# Shaping a minibinder against an Acb2/Tad1 hairpin domain-containing protein

The target, an Acb2/Tad1 hairpin domain-containing protein or one domain of it: MENQHKKIKGYRDLSQAEIDAMNEAKALAENVGSLVEKLQGQDGLDQRWIATAKTDLQKGFMSLIRGIAQPTTF

The starting minibinder, 89 residues long: SELSEEEEKEMKEVEEEIHELLKFIMWNYKEIKGEDGEIAESLAEEAFDVLDEALAEPTKEALRKLIDIRDRLERFVEYLKEKIRRAAQ

Structure prediction before any mutation:
Amino acid sequence: MENQHKKIKGYRDLSQAEIDAMNEAKALAENVGSLVEKLQGQDGLDQRWIATAKTDLQKGFMSLIRGIAQPTTF
Amino acid sequence: SELSEEEEKEMKEVEEEIHELLKFIMWNYKEIKGEDGEIAESLAEEAFDVLDEALAEPTKEALRKLIDIRDRLERFVEYLKEKIRRAAQ
């Protein structure tokens, strides 16, 4: 028996390969974040460019994680 | 350039808070579903735009925008935390 309405799940189940990729990306993001924080604490570096990099890198990792989850949008 | 020393400190603190709130969203992406995911995406896009603006032009208006997006992110993250907590019970 079919439902009387379209069911739209909020997300799809992730495969084990996708889960593994997600965890790998999170681990790399943590390492990169730690590096950025370390560099923010160092004298003699261009702190404006490091702040720019912090924003760009976080945006990139968020995009990467969204790509692994494969949202339904195109 | 027109920010007081106190405002510059506040701007850096607010920027750090925004990065931490975005990190929470990124770490919990699996738990953010449907319309919540669309809201998260829209807030994150706006947050990154405001962060870029403030870095390029650290003005009082940029600080005001940072505070506004930080407050909206904070309320959204609090909503997510409660929803995730209830789902785990």

The target's site is mostly helical. Phe61, Met62 and Ile65 form a hydrophobic middle, with Arg48, Lys54, Thr55 and Gln58 toward one end. Met22, Lys26 and a loop around Tyr11 lie toward the other. The binder covers this surface with its first two helices and the loop between them.

All structures and binding changes here are computed, and none has been checked by experiment. Each design adds binder mutations to the reference, the best design so far, and is compared with it.

## The binder's two contact helices

The first design, with isoleucine in place of Tyr29 and asparagine in place of Leu51, is predicted to be a large regression. In the reference, Tyr29 rests on the target's Ile65, Arg66 and Ala69, and Leu51 on its Thr55. The mutant cannot be placed reliably, so its contacts offer no explanation.

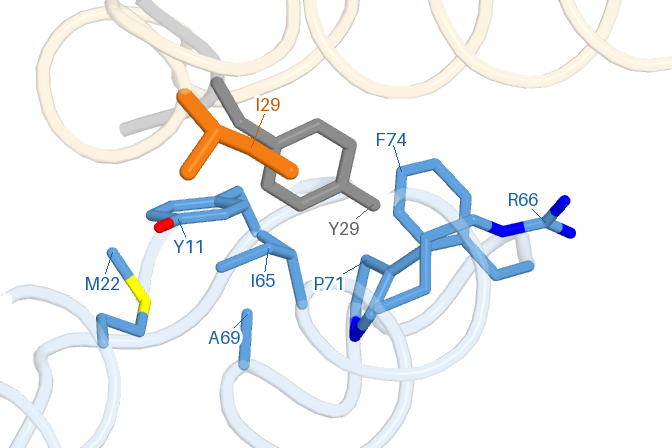
Isoleucine (orange) in place of binder Tyr29 (gray), with target residues including Ile65, Arg66 and Ala69 in blue. Here and below, any dashes link polar atoms that lie close in one sampled model; a bond that most other predictions lack is treated as absent in the text.

With methionine in place of Trp27 and histidine in place of Lys33, binding is expected to strengthen. Methionine keeps the contacts with the target's Lys26 and Glu30, while binder Met26 takes over the one with target Ala29. In the loop, His33 only grazes target Tyr11, which lysine lay against. A slimmer residue 27 may help the first helix settle, though either mutation could be responsible. This becomes the reference.

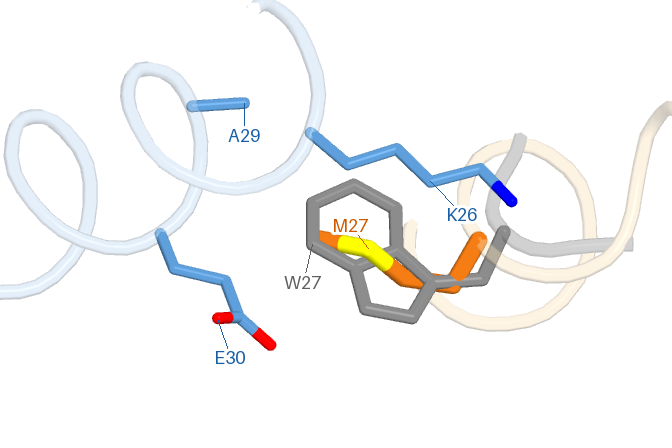
Methionine in place of binder Trp27, beside target Lys26, Ala29 and Glu30.

The prediction for phenylalanine in place of Glu38 is essentially no change. This second-helix position loses its contact with target Phe74, which suggests that the contact contributes little.

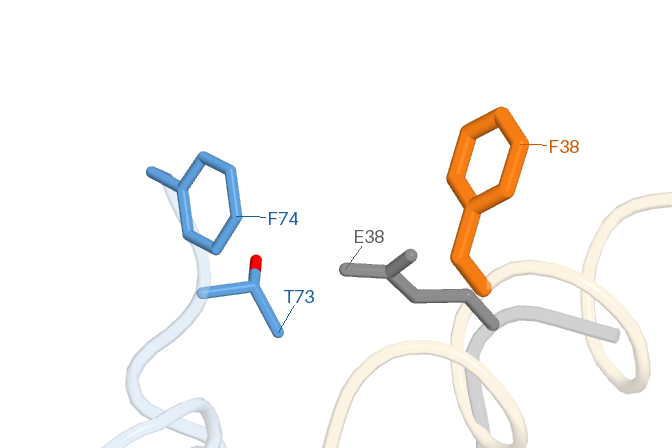
Phenylalanine in place of binder Glu38, near target Thr73 and Phe74.

Threonine in place of Val14 with arginine in place of His19 is computed to fall far behind the reference. Position 14 has no lasting target contact either way. His19, on the first helix, fits against the target's Lys54 and Thr55 and hydrogen-bonds to its Gln58. Arginine still bonds to Gln58 but brings positive charge near Lys54, and binder Leu22 loses touch with Gln58. Repulsion and poorer fit may outweigh a new salt bridge from binder Asp52 to target Lys59.

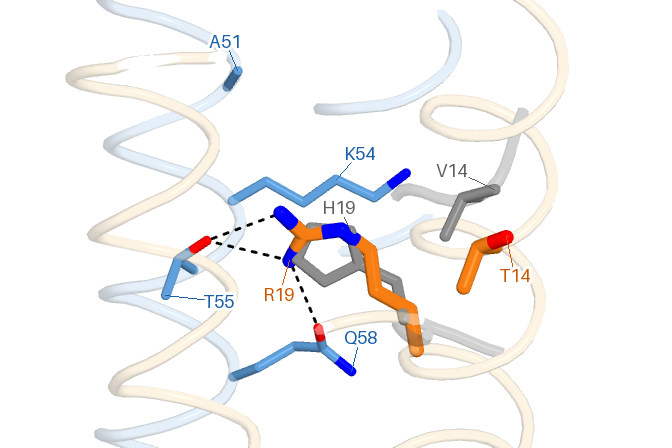
Arginine in place of binder His19 and threonine in place of Val14, with target Lys54, Thr55 and Gln58.

With alanine in place of Tyr29 and threonine in place of Asp52, predicted binding stays about the same. Alanine gives up most of the ring's packing, but binder Ile25 and Ile32 now meet target Phe74, and threonine removes a negative charge near target Asp56. These effects may cancel.

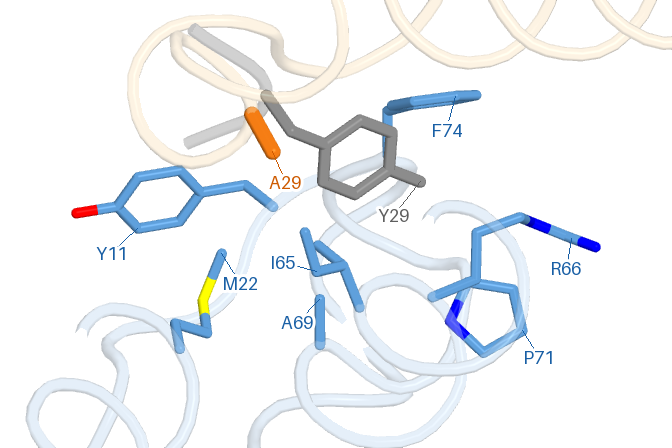
Alanine in place of binder Tyr29, near target Ile65, Arg66, Ala69 and Phe74.

## Around the binder's loop

The computed call for aspartate in place of Lys30 is a gain. Lysine only brushes target Met22, whereas aspartate settles against it and forms a salt bridge with target Lys26. A short acidic side chain appears to suit this spot in both reach and charge. The mutation joins the reference.

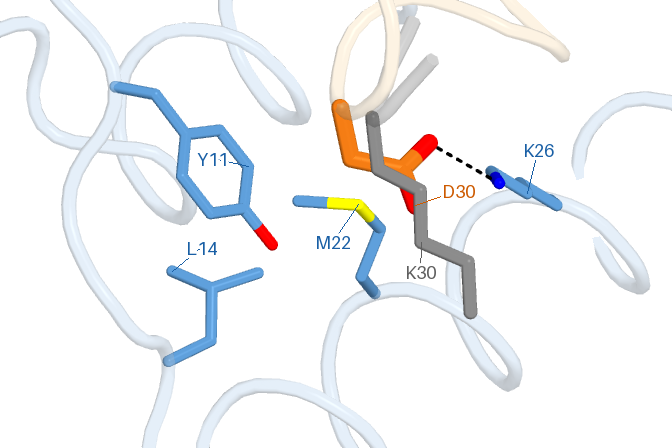
Aspartate in place of binder Lys30, beside target Met22 and Lys26.

Restoring tryptophan in place of Met27 and lysine in place of His33 is a predicted regression. Tryptophan lacks methionine's contact with target Glu30. His33 touches the target's Ile8 and Tyr11 in this reference, while lysine keeps only Tyr11. Either loss could matter.

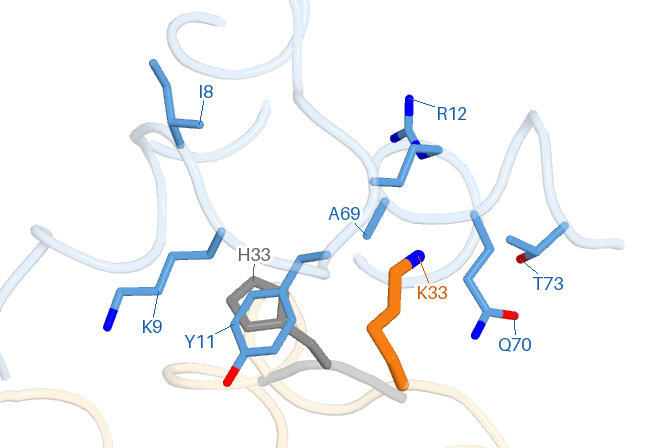
Lysine in place of binder His33, near target Ile8 and Tyr11.

With leucine in place of Gly37 and asparagine in place of Asp68, binding is expected to hold roughly steady. Leucine reaches target Pro71, where glycine had no lasting contact, but this brings no evident benefit. Position 68, on the third helix, stays off the interface.

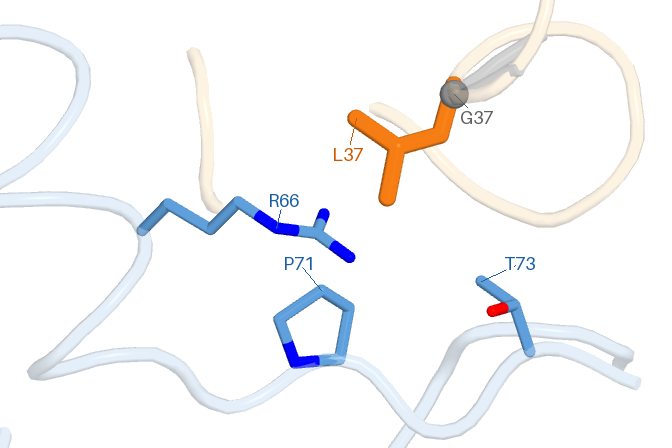
Leucine in place of binder Gly37, near target Arg66, Pro71 and Thr73.

## Along the target's helix, from Arg48 to Arg66

The prediction for glycine in place of Met27 and arginine in place of Leu55 is a large loss. Glycine keeps the backbone hydrogen bond to target Lys26 but has no side chain to lay against that residue or target Glu30, and it generally destabilizes helices. Arginine gains a hydrogen bond to target Thr52 but loses leucine's backbone bond to target Arg48. Both mutations may contribute.

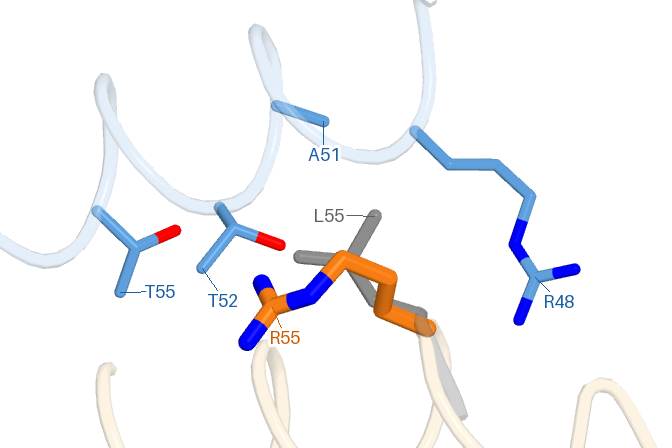
Arginine in place of binder Leu55, beside target Arg48, Ala51 and Thr52.

Phenylalanine in place of Leu22 with tyrosine in place of Ala44 is modelled as a large step back. These positions meet target Met62 from different helices. Tyrosine still touches it, but phenylalanine keeps only the contact with target Gln58. The space around Met62 may be too tight for two added rings.

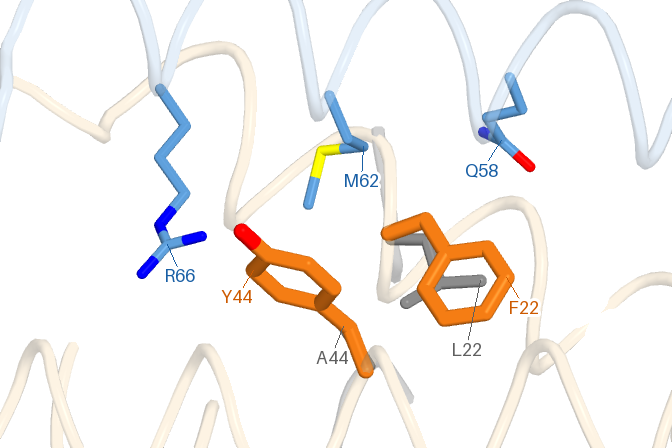
Phenylalanine in place of binder Leu22 and tyrosine in place of Ala44, with target Gln58, Met62 and Arg66.

With glutamate in place of His19 and serine in place of Glu41, binding is expected to weaken sharply. Glutamate forms a salt bridge with target Lys54 but loses histidine's packing on target Thr55 and its side-chain hydrogen bond to target Gln58. Binder Leu51 and Leu22 also lose those two partners, respectively. Serine trades packing on target Arg66 for a backbone hydrogen bond. The new charge pair apparently cannot cover these losses.

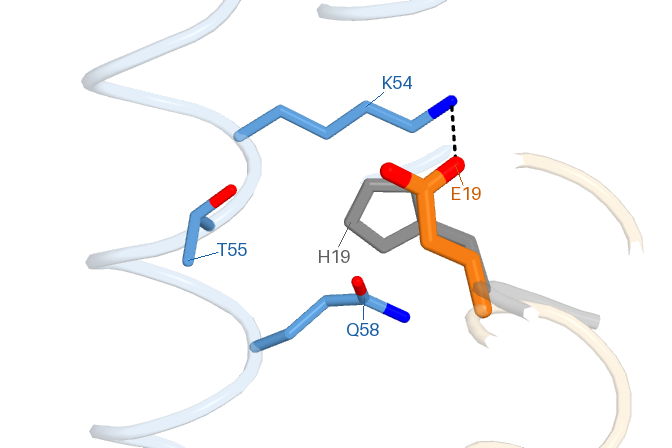
Glutamate in place of binder His19, beside target Lys54, Thr55 and Gln58.

## The rim of the site and beyond

The computed call for arginine in place of Met11 is no real change. Neither side chain engages the target consistently from this early part of the first helix.

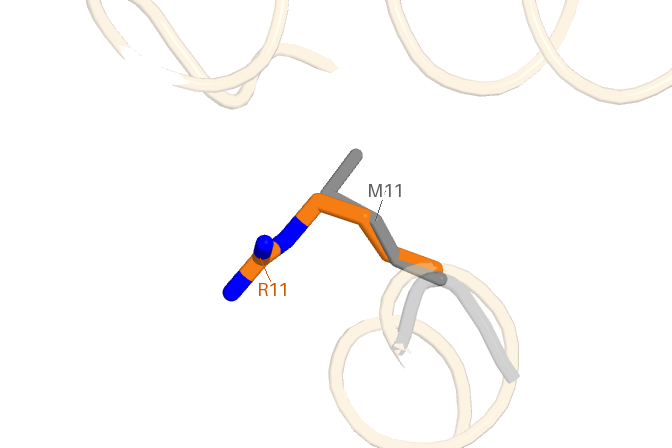
Arginine in place of binder Met11, with no target residue close enough to show.

Arginine in place of Lys23 with leucine in place of Gly34 is predicted to roughly match the reference. Lysine skims target Gln58, while arginine forms a salt bridge with target Glu30. Leucine shifts the loop's backbone hydrogen bond from target Lys9 to Gly10 and leans on target Arg12. The added contacts do not explain the flat result.

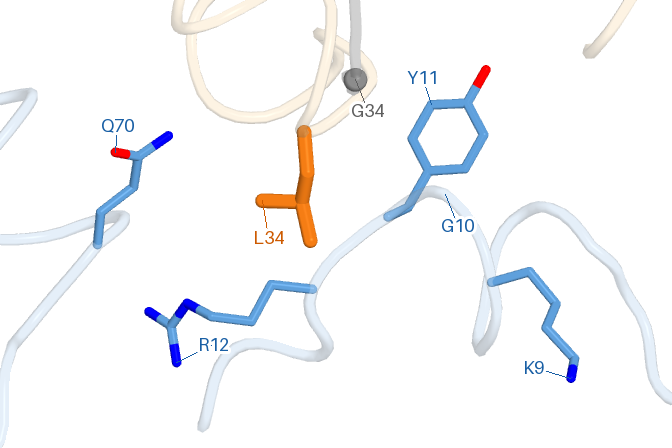
Leucine in place of binder Gly34, near target Lys9, Gly10 and Arg12.

With threonine in place of Leu55 and aspartate in place of Ala56, binding is expected to strengthen. Threonine touches the target only lightly, giving up leucine's backbone bond to target Arg48 and its packing on target Ala51. Aspartate forms a salt bridge with Arg48, which alanine scarcely reached. That bridge is a plausible cause, although the mutations are not tested separately. Both enter the reference.

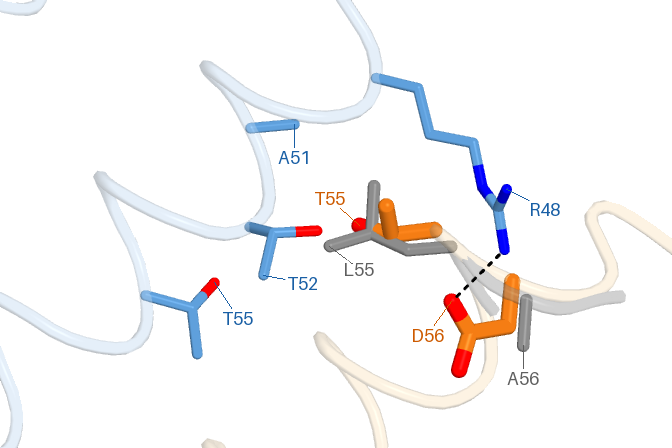
Threonine in place of binder Leu55 and aspartate in place of Ala56, with target Arg48, Ala51 and Thr52.

## The Gln58 patch and the binder's outer positions

The prediction for aspartate in place of His19 and valine in place of Ile32 is a large loss. Neither residue at 32 holds a target contact. Aspartate pairs with target Lys54 and hydrogen-bonds to target Gln58, but loses the backbone bond there and the packing on target Thr55. Binder Leu22 also comes away from the target's Gln58 and Met62, and binder Asp30 from its Met22. Histidine may therefore help seat the whole first helix.

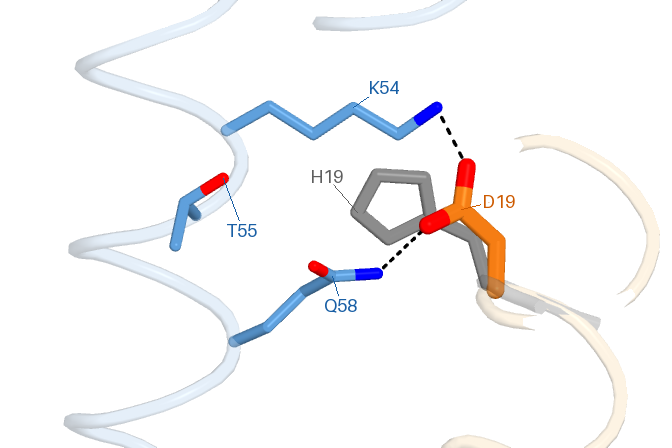
Aspartate in place of binder His19, beside target Lys54, Thr55 and Gln58.

Alanine in place of Gly37 is computed to be about level with the reference. Neither residue stays in contact with the target, and a new contact between binder Ile25 and target Met62 makes no clear difference.

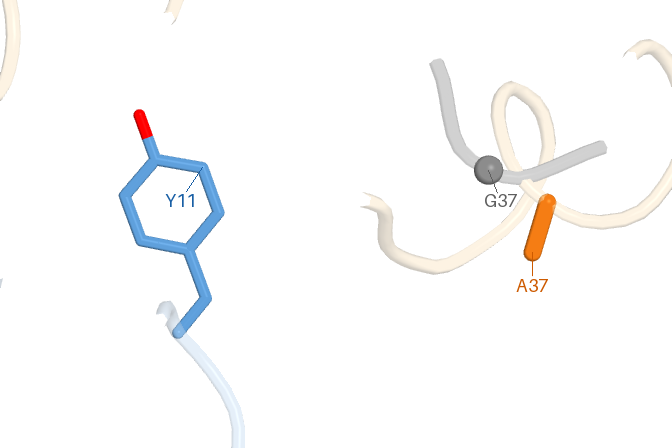
Alanine in place of binder Gly37, near target Tyr11.

With alanine in place of Lys12 and asparagine in place of Asp68, predicted binding is essentially unchanged. Both positions lie outside the interface before and after, which probably explains the result.

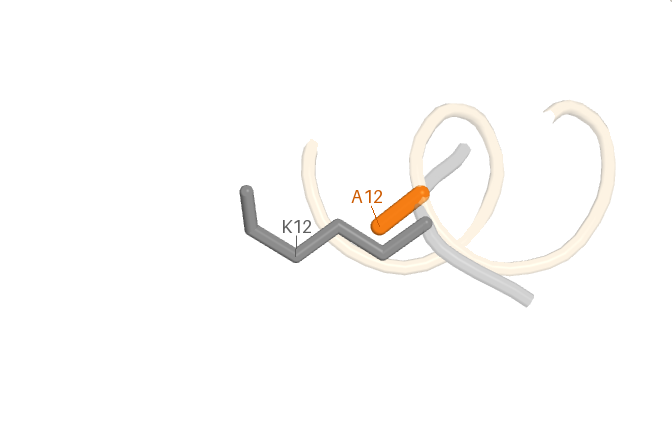
Alanine in place of binder Lys12, with no target residue close enough to show.

## What this target wants

The best design carries Met27, Asp30, His33, Thr55 and Asp56. It is predicted to bind far better than the starting design, and its interface is modelled with confidence.

Its sequence: SELSEEEEKEMKEVEEEIHELLKFIMMNYDEIHGEDGEIAESLAEEAFDVLDEATDEPTKEALRKLIDIRDRLERFVEYLKEKIRRAAQ

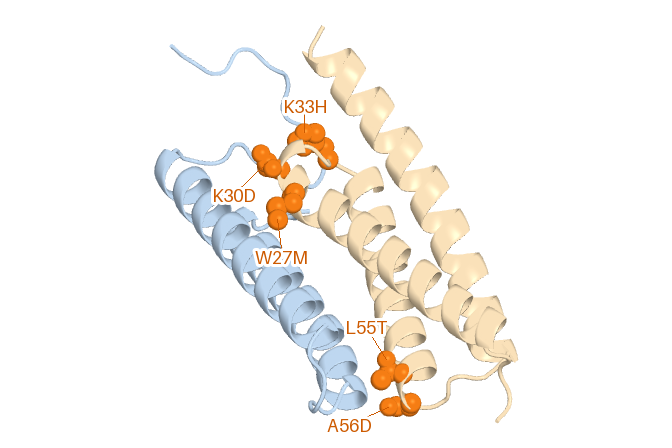
The final complex, with the target in pale blue, the binder in pale orange and the side chains that differ from the start as orange spheres.

The predictions favor a hydrophobic center, with binder Leu22, Met26, Ala44 and Phe48 gathered around target Met62. Beside it they favor histidine at binder position 19, fitted against the target's Lys54, Thr55 and Gln58. Binder Met27 and His33 are preferred as a pair over tryptophan and lysine.

Toward the two ends of the site, the predictions favor short acidic side chains facing basic ones: binder Asp30 against target Lys26, and binder Asp56, alongside threonine at 55, against target Arg48. Only the benefit of Asp30 is shown in isolation, and salt bridges added elsewhere bring no automatic gain.

The changes to avoid are arginine, glutamate or aspartate at binder position 19, aromatic rings at 22 and 44 together, glycine at 27 with arginine at 55, and isoleucine at 29 with asparagine at 51. All of these warnings come from paired mutations. The one at position 19 is the best supported, because every design that replaces the histidine is predicted to bind far worse.